# Changing a minibinder against a tetracyclin repressor-like domain

The target is a tetracyclin repressor-like C-terminal domain-containing protein from Streptosporangiales.

Target sequence: MPAIAALRAFFTATMSQLTGNKAMVDLLAAGPPTNADLERCLSHLVRIGQEAVDRSRADRTLAPEVTAHDIAYQLLGLIRIAQLVPDGDPDAVGHQVDLALRGLAAR

Starting binder: SALQRVLDRLEGRSPREAFYVFFAGLINPFYYYMQEDEEEEEEAEEIEEEVAEELAELAEEADEDEFAEEADKVLDRVTEELRRRLRRRRR

All structures and effects on binding here come from computation, so they are plausible estimates rather than measurements.

## Proline 29 to threonine

What happens if proline 29, in the binder's second helix, becomes threonine? Computed binding goes up sharply, and this design becomes the incumbent, the one to beat. Pro29 has no stable contact with the target, whereas Thr29 rests against the target's Phe10. Proline also lacks the backbone NH that a helix needs, so removing it may steady the helix.

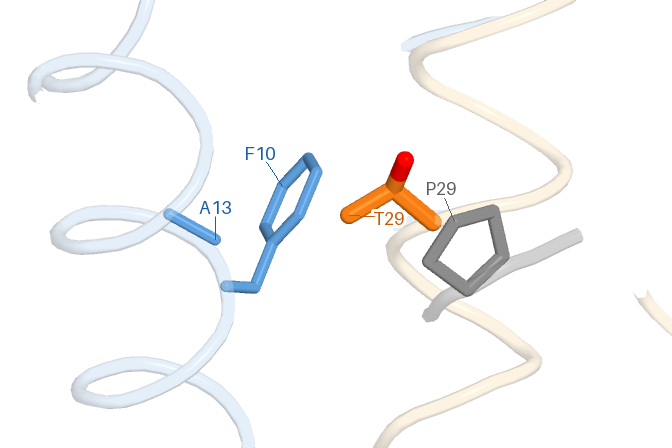
Proline 29 to threonine beside the target's Phe10 and Ala13, with the old side chain gray, the new one orange and target residues blue. Here and below, any dashes link polar atoms that lie close in one sampled model; some don't hold up in repeat predictions, and the text doesn't count them.

## Phenylalanine 30 to tyrosine, glutamate 69 to aspartate, arginine 83 to lysine

How do three conservative changes fare together? The predicted effect is negative, so the incumbent stays. In the second helix, Tyr30 keeps the target's Phe10, Ile48 and Glu51 but loses Ala52. In the fourth, Asp69 gains a salt bridge to the target's Arg40, while the shorter Lys83 gives up the one to Glu51. These losses may outweigh the gain, though no single change can be blamed.

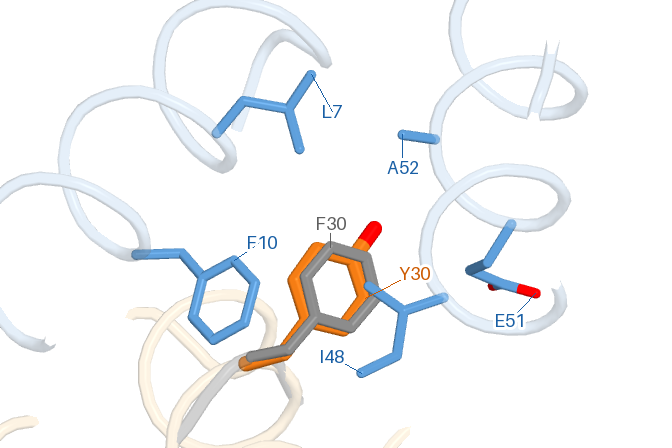
Phenylalanine 30 to tyrosine, with the target's Phe10, Ile48, Glu51 and Ala52.

## Phenylalanine 23 to lysine, phenylalanine 30 to glutamate, glutamate 80 to aspartate

What if two rings become charged and an acid is shortened? This is expected to be a much weaker binder, and it is dropped. The binder cannot be placed reliably on the target, so its new contacts are unknown. In the incumbent, Phe23 covers the target's Cys41 and Leu45, Phe30 covers Phe10 and Ile48, and Glu80 pairs with Arg47. Putting charges against those greasy patches is the likely problem.

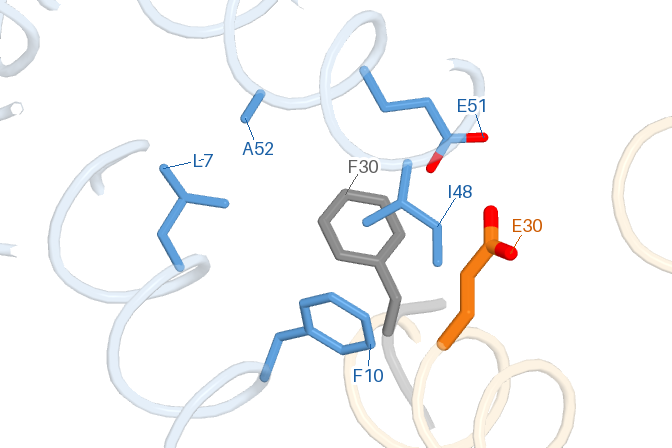
Phenylalanine 30 to glutamate, with the target's Phe10, Ile48, Glu51 and Ala52.

## Glutamate 11 to alanine

Does it matter if this first-helix glutamate becomes alanine? The change is predicted to improve binding and is carried forward. Neither side chain holds a lasting contact with the target. Elsewhere, the binder's Gln4 gains a hydrogen bond to the target's Gln17, and Tyr20 settles against its Arg40. The benefit seems indirect, perhaps reflecting alanine's preference for helices.

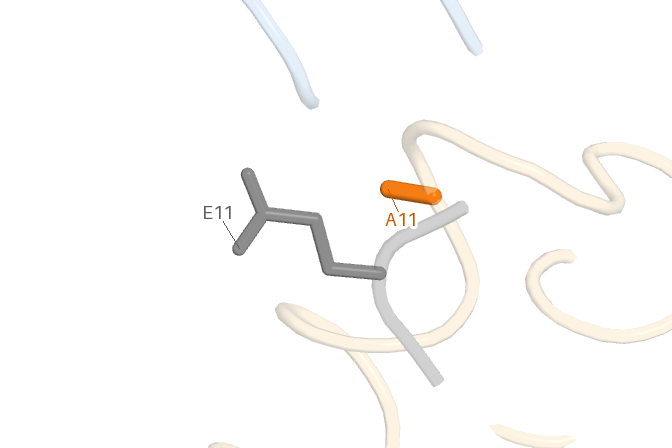
Glutamate 11 to alanine, with the old binder laid onto the new pose and no target residue near enough to draw.

## Glutamine 4 to glutamate, glycine 25 to isoleucine, glutamate 80 to aspartate

What comes of changing three helices at once? Computed binding goes up, and all three changes enter the incumbent. Glu4 keeps the hydrogen bond to the target's Gln17, and Asp80 keeps the salt bridge to its Arg47. Ile25 grazes the target's Gln17 and Met24, where glycine offered nothing. Replacing glycine may stiffen the second helix, but the credit belongs to the set.

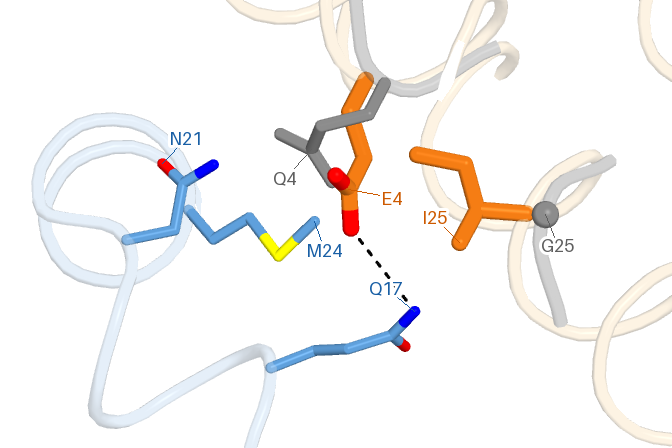
Glutamine 4 to glutamate and glycine 25 to isoleucine, near the target's Gln17, Asn21 and Met24.

## Glutamate 36 to valine

How does valine do in the loop after the second helix? It is predicted to impair binding, and Glu36 stays. The glutamate lies against the target's Met1 and hydrogen-bonds to its backbone. Valine only brushes that residue and has no polar tip to make the bond, which probably explains the loss.

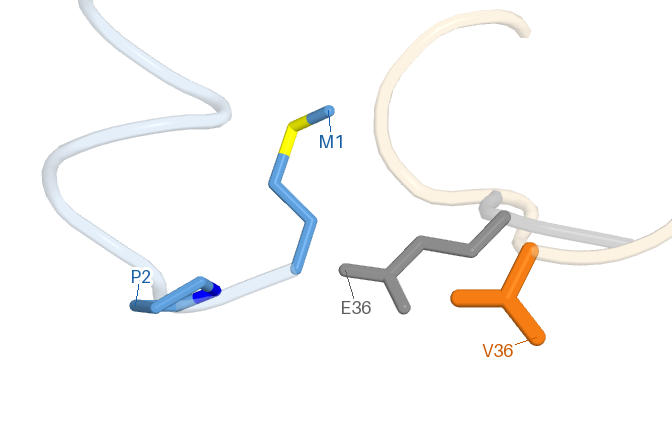
Glutamate 36 to valine, beside the target's Met1 and Pro2.

## Arginine 16 to tyrosine

What does tyrosine do at the start of the second helix? Computed binding goes down steeply, so the change is discarded. Both side chains touch the target's Pro33 and Asp37, but arginine's salt bridge to Asp37 becomes a neutral hydrogen bond. That acid appears to prefer a positive partner.

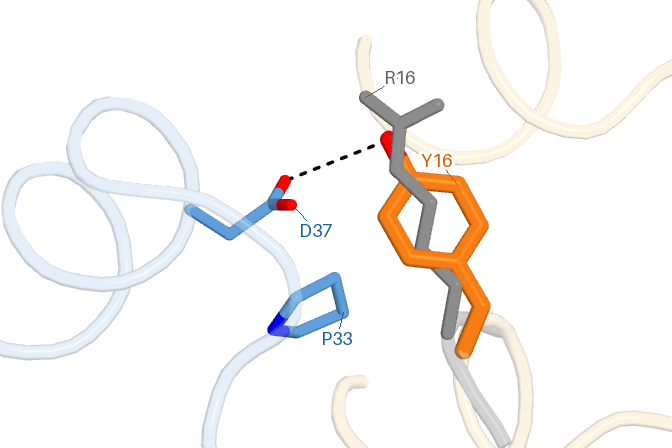
Arginine 16 to tyrosine, with the target's Pro33 and Asp37.

## Tyrosine 33 to asparagine

What if this second-helix ring gives way to a small amide? Predicted binding is about the same, and the incumbent holds. Tyr33 spans the target's Ala9, Phe10 and Ala13, while Asn33 reaches only Ala9. The ring seems dispensable, although a new hydrogen bond from the binder's Thr29 to the target's Gln17 may compensate.

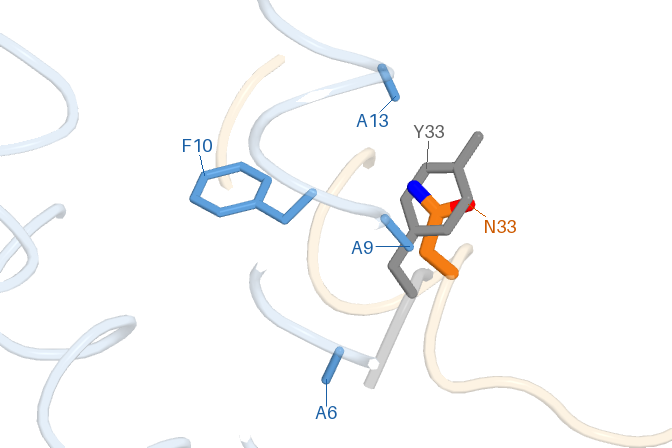
Tyrosine 33 to asparagine, near the target's Ala9, Phe10 and Ala13.

## Phenylalanine 23 to arginine

How does arginine fare in the middle of the second helix? The predicted effect is strongly negative, and Phe23 stays. Arg23 still touches the target's Cys41 and hydrogen-bonds to His44, but it loses Leu45 and presses against Arg40, a like charge. As the trial containing Lys23 suggested, this site seems to want a nonpolar side chain.

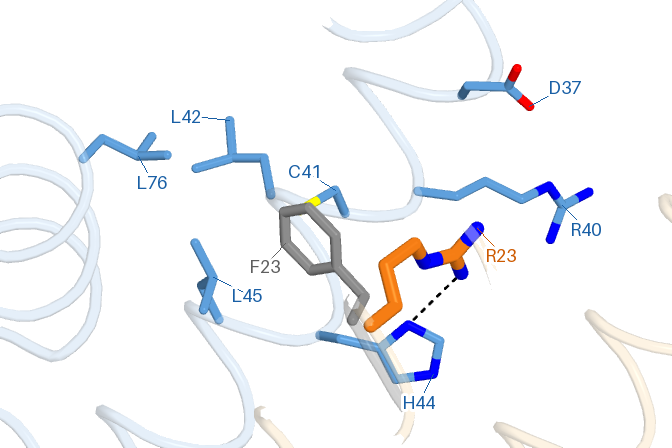
Phenylalanine 23 to arginine, among the target's Arg40, Cys41, His44 and Leu45.

## Tyrosine 20 to phenylalanine

What follows from removing a hydroxyl one turn earlier? The result is expected to be a weaker binder and is set aside. Tyr20 hydrogen-bonds to the target's Asp37 and Arg40. Phe20 lies against both but can bond to neither, and it loses touch with Cys41. These charged neighbors apparently favor the polar tip.

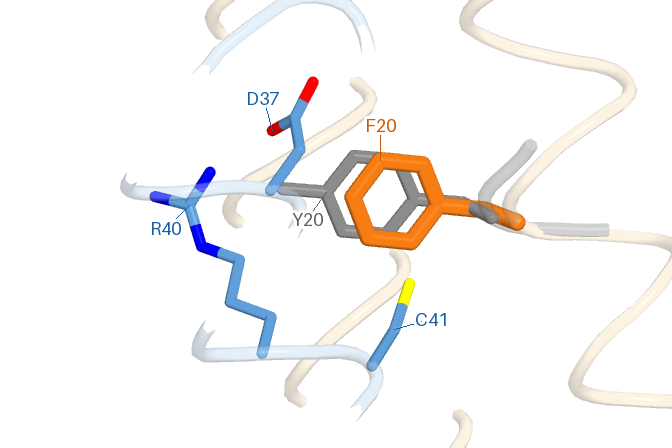
Tyrosine 20 to phenylalanine, with the target's Asp37, Arg40 and Cys41.

## Leucine 26 to glutamate

What does an acid do at this second-helix position? Computed binding hardly moves, so Leu26 remains. Leucine touches the target's Thr14, Leu45 and Leu75. Glutamate leaves both leucines, but meets Phe10 and hydrogen-bonds to Thr14. Having a polar partner may offset the lost hydrophobic contact.

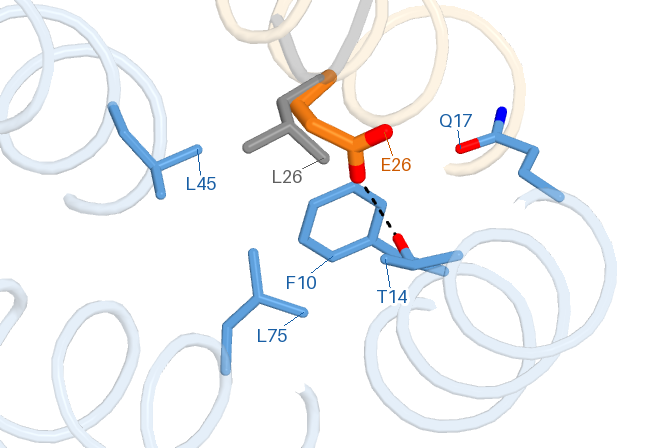
Leucine 26 to glutamate, among the target's Phe10, Thr14, Leu45 and Leu75.

## Arginine 16 to lysine, leucine 86 to phenylalanine, arginine 89 to glutamine

How does the binder take one change in its second helix and two in its fourth? Together they are predicted to impair binding greatly, and none is kept. Lys16 preserves the salt bridge to the target's Asp37. The bulkier Phe86 only skims the target's Glu51, which leucine lay against, and position 89 makes no firm contact either way. These contacts do not explain so large a drop.

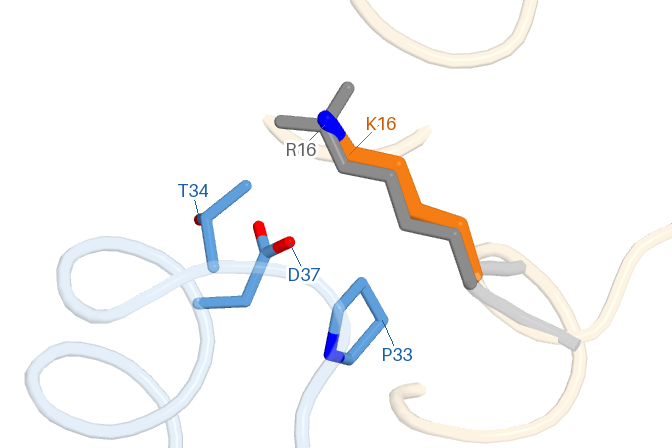
Arginine 16 to lysine, with the target's Pro33, Thr34 and Asp37.

## Isoleucine 27 to tryptophan

What happens with a larger side chain at position 27 of the second helix? Computed binding goes down a long way, and the incumbent stands. Ile27 sits against the target's His44, whereas Trp27 meets Ile48 instead. The binder's Phe19 also slips off the target's Pro33 and Leu38, suggesting that the big ring shifts the whole helix.

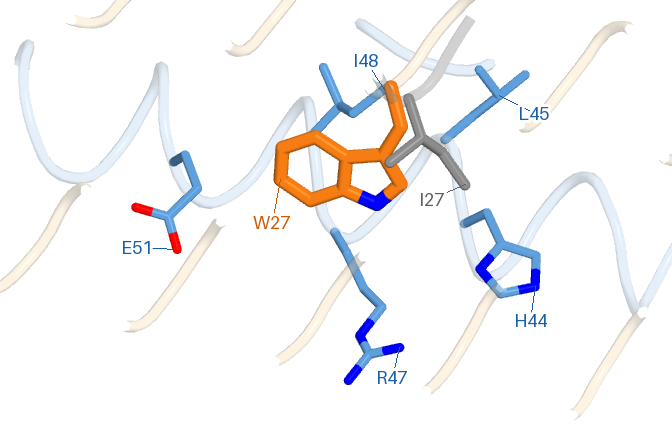
Isoleucine 27 to tryptophan, near the target's His44 and Ile48.

## Alanine 11 to arginine, threonine 29 to isoleucine, arginine 83 to leucine

What is the effect of gaining one arginine, losing another and making position 29 nonpolar? The predicted effect is negative, so all three are left behind. Arg11 leans on the target's Ala23, and Ile29 touches its Phe10 and Gln17. Leu83 stays near the target's Arg47 and Glu51, but loses arginine's hydrogen bond to the Arg47 backbone and its salt bridge to Glu51. That echoes the trial containing Lys83, though neither isolates the position.

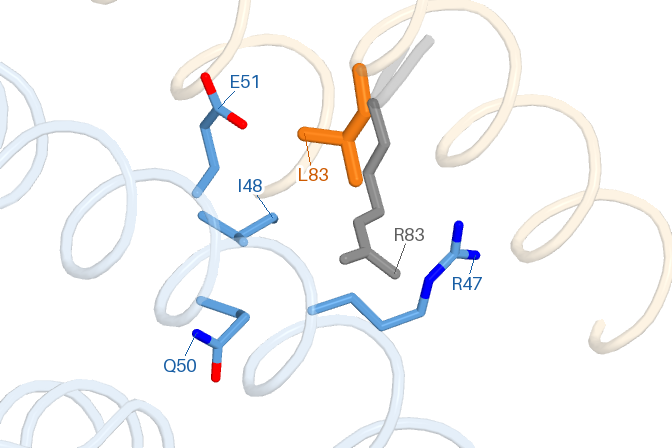
Arginine 83 to leucine, with the target's Arg47, Ile48 and Glu51.

## Aspartate 72 to glutamate

What does one extra carbon do to this fourth-helix acid? It is expected to make a far weaker binder, and Asp72 stays. Both acids touch the target's Arg40 and hydrogen-bond to His44, so the local contacts explain little. The binder's Leu26 loses the target's Leu45 and Leu75, so the longer chain may nudge the binder out of place.

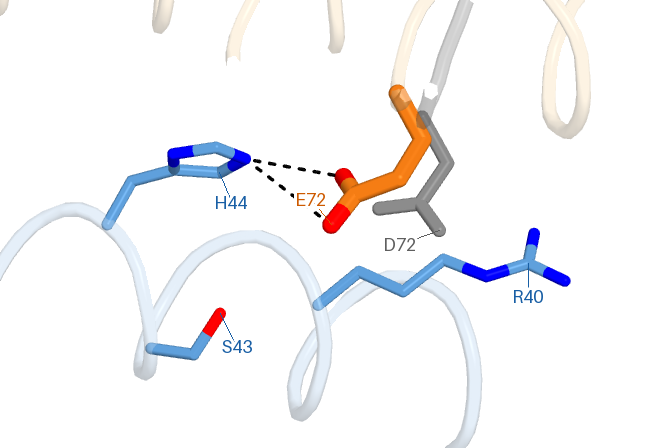
Aspartate 72 to glutamate, beside the target's Arg40, Ser43 and His44.

## Glutamate 17 to lysine, phenylalanine 23 to isoleucine, tyrosine 33 to valine

How do a charge reversal and two smaller side chains fare in the second helix? They are predicted to improve binding and join the incumbent. Position 17 stays clear of the target. Ile23 remains nonpolar, keeping the target's Cys41 and trading Leu45 for His44. Val33 keeps the target's Ala9 and Phe10 but loses Ala13. Neither ring appears essential, though the gain cannot be assigned to any one change.

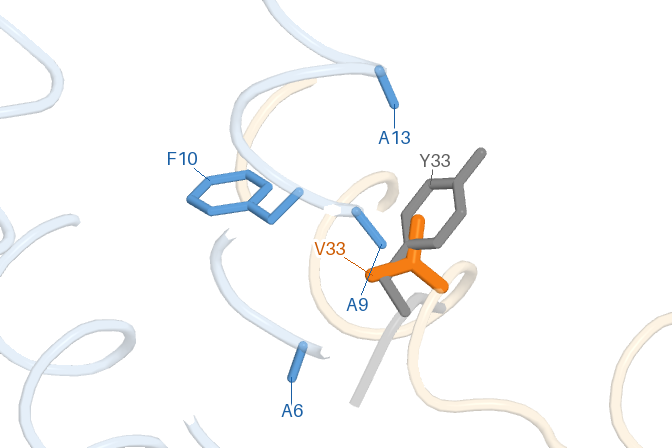
Tyrosine 33 to valine, near the target's Ala9, Phe10 and Ala13.

## What this target wants

The design from that last trial is the best overall and is expected to be a much stronger binder than the start. It carries Glu4, Ala11, Lys17, Ile23, Ile25, Thr29, Val33 and Asp80.

Final binder: SALERVLDRLAGRSPRKAFYVFIAILINTFYYVMQEDEEEEEEAEEIEEEVAEELAELAEEADEDEFAEEADKVLDRVTDELRRRLRRRRR

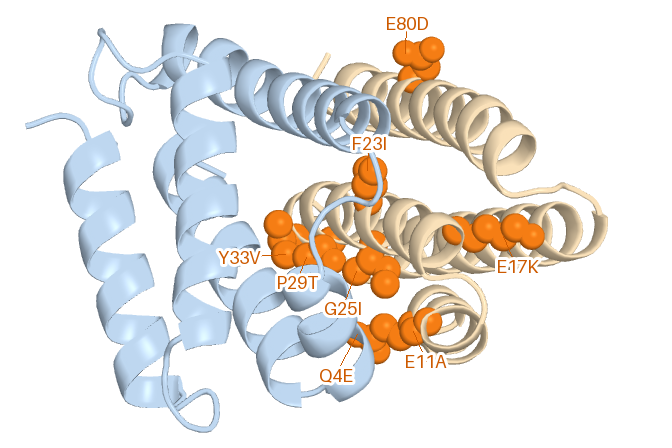
The final complex, with the target pale blue, the binder pale orange and side chains that differ from the start as orange spheres.

The predictions favor a largely nonpolar face on the binder's second helix: Phe19 and Phe22, an isoleucine or phenylalanine at 23 against the target's Cys41, a modest Ile27 against its His44, and Phe30 over its Phe10 and Ile48. Threonine is much preferred to proline at 29, while positions 26 and 33 tolerate polar side chains.

Around that face, they favor specific polar partners. The binder's Arg16 and Tyr20 engage the target's Asp37, Glu36 bonds to its Met1 backbone, and the short Asp72 bonds to its His44. Further along the fourth helix, Asp76 and Asp80 pair with the target's Arg47, and Arg83 and Arg87 with its Glu51.

They disfavor a positive charge at binder position 23, tryptophan at 27, a longer acid at 72, and removal of the charged or hydrogen-bonding tips at 16, 20 and 36. With less certainty, they also argue against a charge at 30 and against replacing Arg83.